Recognition of a guanylate kinase by a nanobody

The target was guanylate kinase from the PVC group, with this sequence: MTRRRRPVLLIISAPSGTGKTTLAKRLLAEFKRMRRCITCTTRPRRPGEINGRDYIFLDEAEFQRRAAQGYFLEHAKVHGHCYGTPRLRVEQALSDGCDLLLAIDVQGAAQIRKLISRAPGSILAEAFVDVFVAPPSMAALKARLEKRGQDDRATMHLRLRNAAREMACARCYRYLVVNERLAAALASLRAIILAEHCRREGG

The starting nanobody, numbered sequentially along its chain, was: EVQLVESGGGLVQPGGSLTLSCAASGFTFSNYIMAWYRQAPGKKRELVAYILSNGEPNYMKSVKGRFTISRDNAKNSVYLQMNSLRAEDTAVYYCAAVPGKGFTYYWGQGTLVTVSS

Co-folded model of the target and the binder:
């Protein structure tokens, strides 16, 4: 009898500048059965991005039409553009035995928690694992953003204000990982993923 | 009063074919994403295929190339053509309408497909 690992839908939320992108890339390189979840966006495609691989690029009208049809597991407006996770594409990948990594903001994560609370036996509810990745302090976050040198003063203040609000949501997540040292944060995420694969089905 | 009524299930030999139908009423069918799910004995209900309101189909890996989902918005109907059937396709098949603004799927009663010698 072939033993199947329980699929994991790994939700990562983190303030901007916390290293979420680096952590996500390292996890995807390490876990060969984990794929990045492809989401929809209304932002313009950047050079080098491919529709259907990086994002599903939609105009505003089509995004809203799909939202009304229940196409999205979660959707939010972020920095003036809409982002949304196709519900049935996530369910499809989990049913195929893939793990998924979904890096979304705290609004999106809250929507998914609400949805799965109403469907506790679903493949989504059983695969759901949410992790908040935090900086060691707000001062550390500010220093990281200043070192990158990409933001003007107004943008920096907005990012820090948003980060403070996001940190207040961390207690809603099953796991908290503080990214002070990359290797230690990766070790914590690895341990979470491996442990969640060992969860028994309720039956 | 939303209703989804499946039909077309039955007993079929491995390698055989069946067509499932689902007749819908009580909602604006052309605005909804429609899906087929299945539940094998002792297993959880799983997605098989879905079709967007504009007719774009999507399939689970286990059925891609063997199953074809289609819809007829004029007849408020969705279909699942199942070819090259295997024993592991044995399940109760459910038609579903994906919720628009709510969180509750609409489900049919199911139709049994048995693939056996």

All structures and effects on binding described here came from computation rather than experiment.

The first variant changed the nanobody's leucine 52 to arginine, and predicted affinity decreased. Leu52, in CDR2, had rested against the target's Tyr71, whereas the variant could not be placed reliably on the target. A long, charged side chain was probably a poor substitute for a compact hydrocarbon beside that aromatic ring. The starting sequence remained the working design.

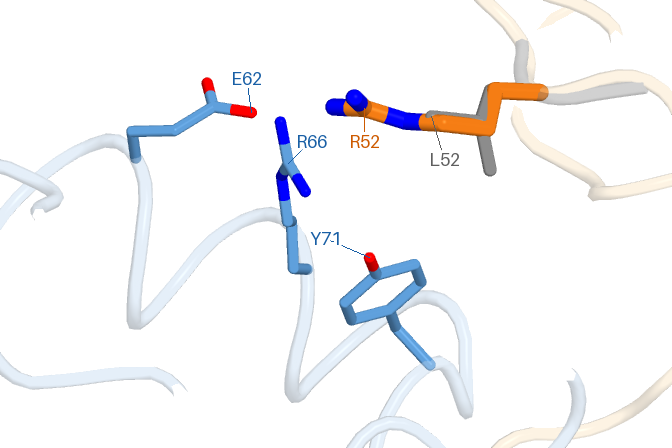
Leucine 52 (gray) to arginine (orange), with the variant laid onto the earlier design's pose near target residues Glu62, Arg66 and Tyr71 (blue). Each close-up shows one of several predicted models, with close polar atoms joined by dashes; the text follows the consensus of the predictions, so the two can differ.

Changing valine 98 to arginine in CDR3 brought a large predicted loss and was rejected. Valine had made a nonpolar contact with the target's Leu88, and no dependable binding arrangement emerged without it. Arginine may have been too bulky there, or repelled by the target's nearby Arg87.

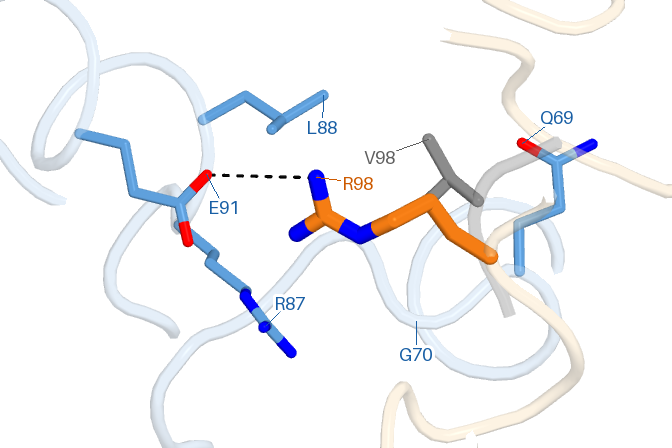
Valine 98 to arginine, with target residues Gln69, Arg87, Leu88 and Glu91.

The substitution of glycine 100 to glutamate, also in CDR3, was predicted to diminish binding and was dropped. Glycine had only grazed the target's Ala68, Gln69 and Gly70. The variant's placement was uncertain, so crowding by the larger, charged side chain was only a possible explanation.

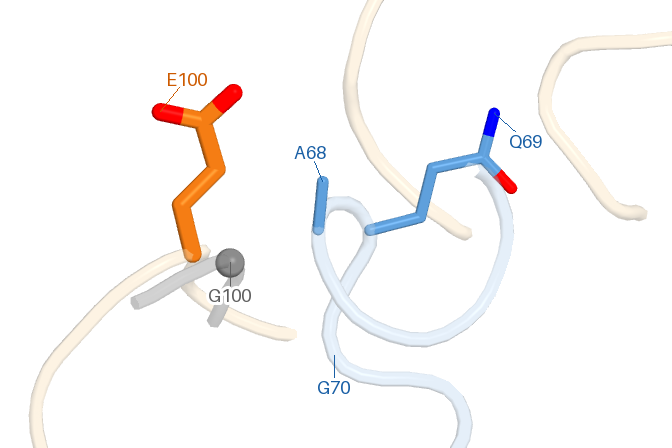
Glycine 100 to glutamate, beside the target's Ala68, Gln69 and Gly70.

Predicted affinity was essentially unchanged on converting phenylalanine 103 to aspartate, and the working design stood. This CDR3 ring had lain against the target's Lys114, Leu115 and Arg118. Aspartate merely brushed Arg87 and Arg118, while the nanobody's Tyr105 gained contact with the target's Leu88. Either that contact compensated or the ring had contributed little.

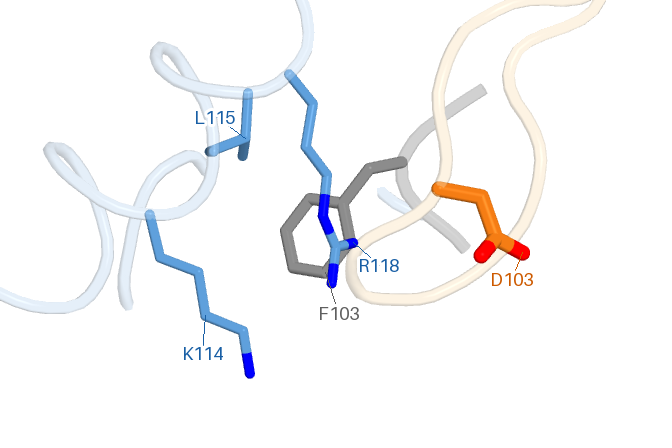
Phenylalanine 103 to aspartate, with the target's Lys114, Leu115 and Arg118.

A variant combining serine 53 to leucine with tyrosine 105 to leucine was expected to reduce affinity sharply and was discarded. Ser53 in CDR2 had hydrogen-bonded to the target's Gln69, and Tyr105 in CDR3 had lightly touched its Arg87, Leu88 and Glu91. No convincing complex was obtained. Leucine's side chain cannot form hydrogen bonds, which may have mattered, but neither substitution could be blamed alone.

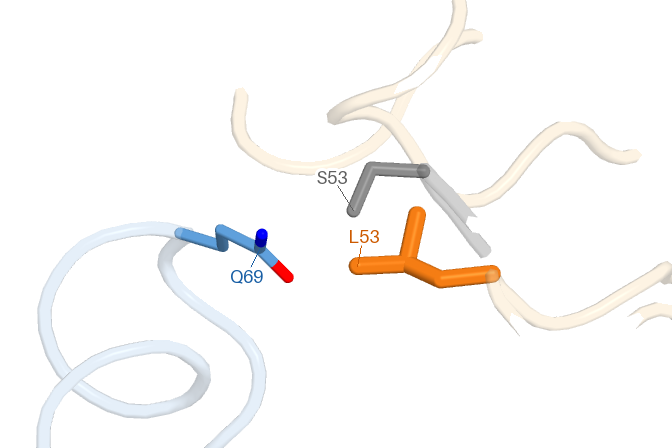
Serine 53 to leucine, beside the target's Gln69.

Together, asparagine 31 to aspartate and tyrosine 59 to phenylalanine had a neutral predicted effect and were not retained. Residue 31, in CDR1, stayed in marginal contact with the target's Gln69. Residue 59, in CDR2, kept its backbone hydrogen bond to the target's Gln92, suggesting that the tyrosine hydroxyl was dispensable. A new salt bridge between the nanobody's Lys44 and the target's Glu201 brought no evident net benefit.

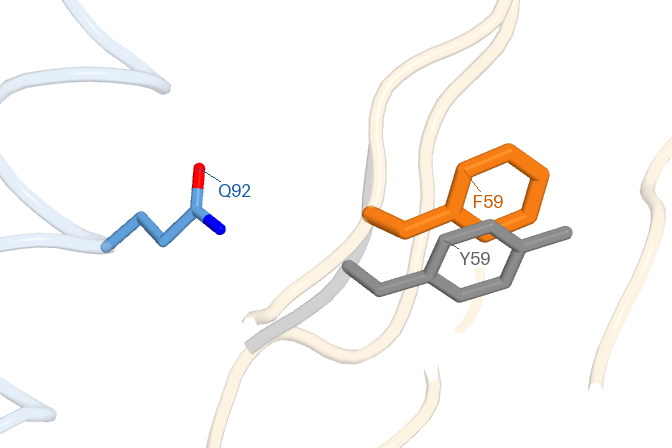
Tyrosine 59 to phenylalanine, beside the target's Gln92.

Changing proline 99 to threonine in CDR3 gave a predicted gain, and this variant became the working design. Proline had skimmed the target's Gln69, Gly70 and Arg87, and threonine touched Gln69 and Gly70 just as lightly. Elsewhere, the nanobody's Asn31 acquired a backbone hydrogen bond to Gln69. Removing proline frees a backbone amide and relaxes the chain, so the benefit may have come from how the loops settled.

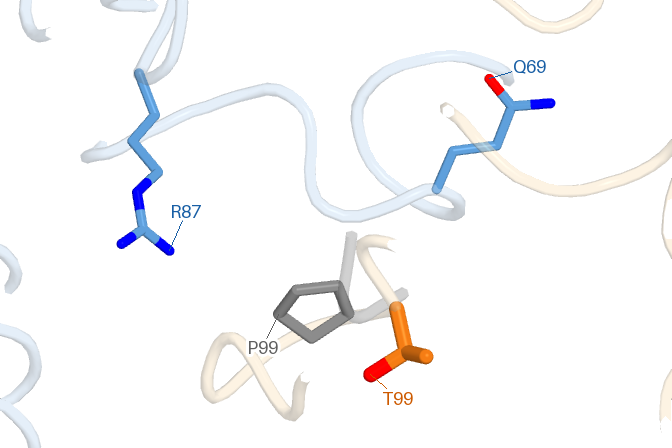
Proline 99 to threonine, with the target's Gln69 and Arg87.

The predicted effect of serine 53 to glycine was negative, so serine stayed. In the working design it now hydrogen-bonded to the target's Arg65 and Gln69, while glycine scarcely reached Gln69. The lost hydroxyl, perhaps along with added flexibility, apparently outweighed a new contact between the nanobody's Met60 and the target's Ser95.

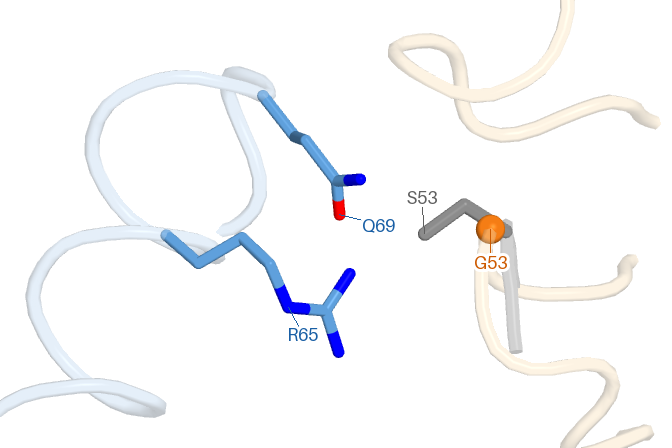
Serine 53 to glycine, with the target's Arg65 and Gln69.

The substitution of phenylalanine 103 to leucine was predicted to boost binding and was carried forward. In the working design, the ring had lain against the target's Leu73 and Leu115. Leucine instead nestled among Arg87, Leu115, Ile116, Ala119 and Leu124. Its smaller, branched side chain seemed to fit this largely hydrophobic patch better than a flat ring did.

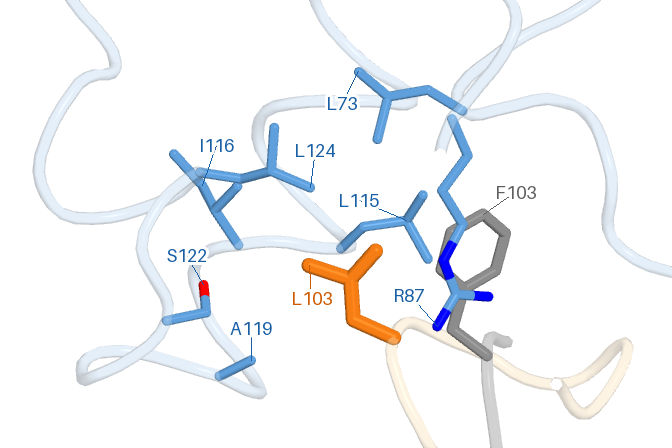
Phenylalanine 103 to leucine, among the target's Leu73, Arg87, Leu115, Ile116, Ala119 and Leu124.

Pairing glycine 100 to alanine with threonine 104 to serine was expected to enhance affinity, and both entered the working design. Alanine kept glycine's faint contacts with the target's Ala68, Gln69 and Gly70. Where threonine had hardly met the target's Arg87, Ser104 formed a backbone hydrogen bond to it, as did its CDR3 neighbour Leu103. The pair plausibly helped present the loop's backbone to the arginine, although their separate contributions were unresolved.

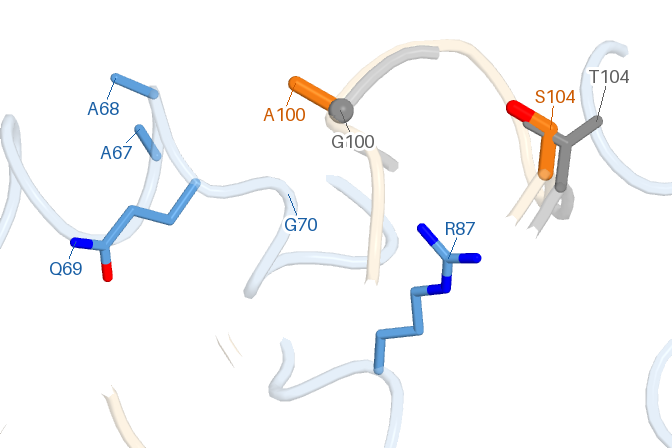
Glycine 100 to alanine and threonine 104 to serine, with the target's Ala68, Gln69, Gly70 and Arg87.

With isoleucine 33 to histidine and leucine 52 to tryptophan, predicted affinity fell steeply, and the variant was set aside. Ile33 in CDR1 had pressed against the target's Gln69 and Tyr71, and Leu52 also leaned on Tyr71. The variant had no well-defined bound position. A polar imidazole and a bulky indole may have disrupted this snug aliphatic packing, though either alone might have been responsible.

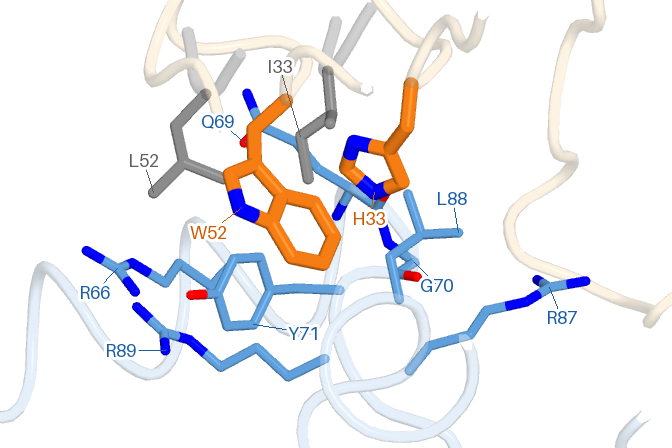
Isoleucine 33 to histidine and leucine 52 to tryptophan, near the target's Arg66, Gln69, Tyr71 and Leu88.

Changing serine 104 to aspartate along with tyrosine 105 to asparagine produced a predicted loss, and neither was kept. Residue 104 gave up its backbone hydrogen bond to the target's Arg87. Tyr105 had lain against Arg87 and hydrogen-bonded to the target's Glu91, whereas the shorter asparagine bonded only to Arg87. The nanobody's Thr99 also lost its backbone bond to Arg87, and its Tyr37 no longer packed against Glu91. New contacts from its Leu47 and Val98 to the target's Leu88 apparently could not offset the disturbed network.

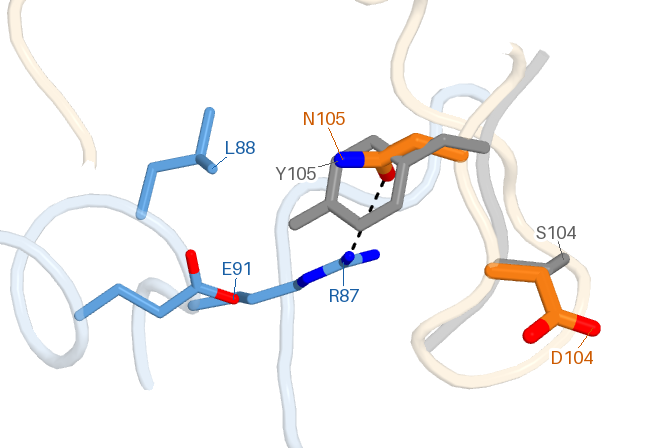
Serine 104 to aspartate and tyrosine 105 to asparagine, with the target's Arg87, Leu88 and Glu91.

Returning leucine 103 to phenylalanine was predicted to diminish binding greatly, so leucine remained. The ring still met the target's Arg87 and Leu115 but lost Ile116, Ala119 and Leu124. Backbone hydrogen bonds to Arg87 also disappeared at nanobody positions 99, 103 and 104. Leucine thus appeared both to fill the hydrophobic patch and to position the surrounding loop.

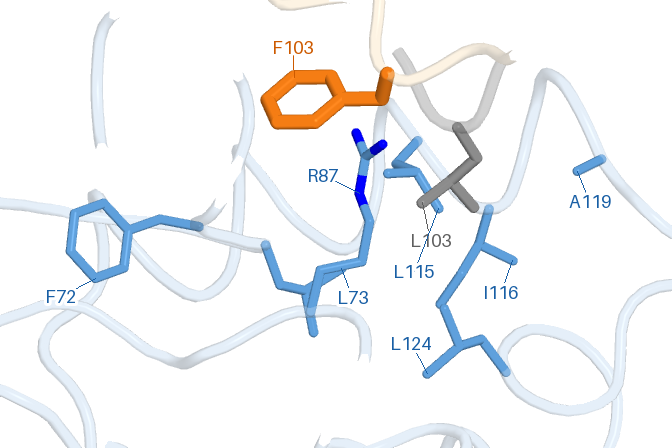
Leucine 103 to phenylalanine, among the target's Arg87, Leu115, Ile116, Ala119 and Leu124.

For asparagine 58 to serine combined with valine 98 to glutamine, the predicted effect was strongly negative, and the pair was rejected. Both original residues had made only glancing contacts in the working design. Ser58, in CDR2, hydrogen-bonded to the target's Gln92, while Gln98 bonded to the backbone of the target's Gly70 and lay against its Leu88. However, the nanobody's Ile33, Tyr37 and Met60 lost their packing against the target's Gln69, Glu91 and Gln92, respectively. The new bonds may have come at the expense of the wider fit.

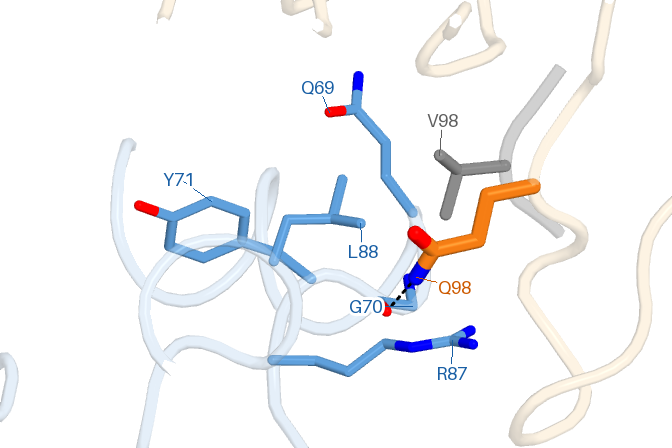
Valine 98 to glutamine, with the target's Gln69, Gly70, Arg87 and Leu88.

Changing alanine 100 to leucine was expected to reduce affinity markedly, and alanine was retained. Leucine made fuller contact with the target's Gln69 than alanine had, but the nanobody's Leu103 lost its backbone hydrogen bond to the target's Arg87. Taken with the earlier glutamate variant, this suggested that a large side chain here displaced the loop.

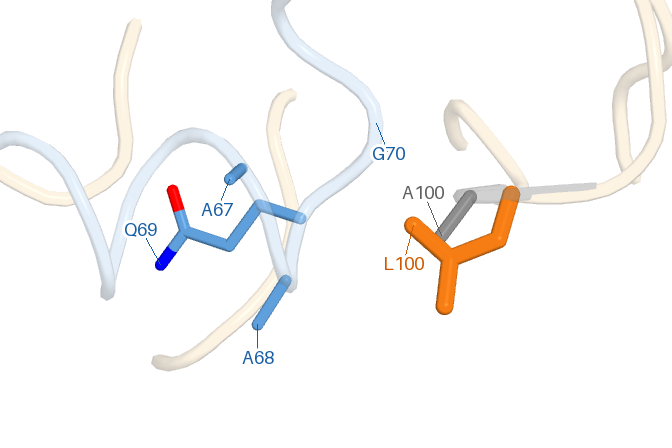
Alanine 100 to leucine, beside the target's Ala68, Gln69 and Gly70.

The best design overall carried proline 99 to threonine, glycine 100 to alanine, phenylalanine 103 to leucine and threonine 104 to serine, all in CDR3. It showed a large predicted gain over the start, and its interface was modelled with confidence.

Its sequence was: EVQLVESGGGLVQPGGSLTLSCAASGFTFSNYIMAWYRQAPGKKRELVAYILSNGEPNYMKSVKGRFTISRDNAKNSVYLQMNSLRAEDTAVYYCAAVTAKGLSYYWGQGTLVTVSS

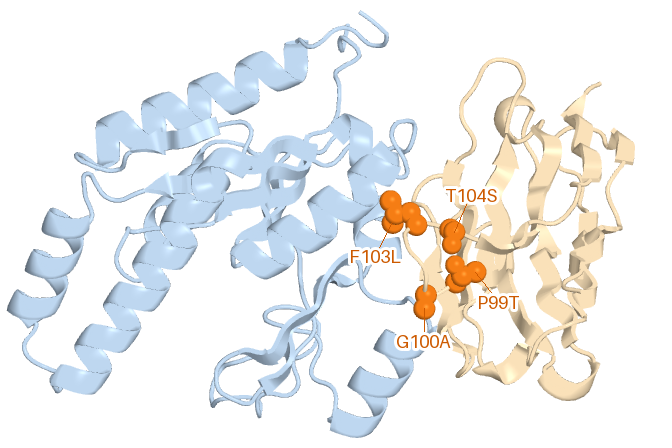
The whole final complex, with the target pale blue, the nanobody pale orange and the side chains that differ from the start as orange spheres.

Against this target, the predictions favored a CDR3 with leucine at 103, fitted against the target's Leu115, Ile116, Ala119 and Leu124, and with backbone hydrogen bonds from positions 99, 102, 103 and 104 to the target's Arg87. Threonine was preferred to proline at 99, and the small pair Ala100 and Ser104 suited the loop, while Tyr105 spanned the target's Arg87 and Glu91. Outside CDR3, the favored design kept aliphatic residues at 33 and 52 against the target's Tyr71 and a serine at 53 for its Gln69. The nanobody's Tyr37, Leu47, Tyr50, Tyr59, Met60 and Lys61 lined the target helix from Leu88 to Asp96, and its Lys44 paired with the target's Glu126, although of these only position 59 was varied.

The predictions disfavored arginine at 52 or 98, glycine at 53, large side chains at 100 and phenylalanine in place of Leu103. They also weighed against substitutions that added a local contact while disturbing the established packing or the hydrogen bonds around the target's Arg87.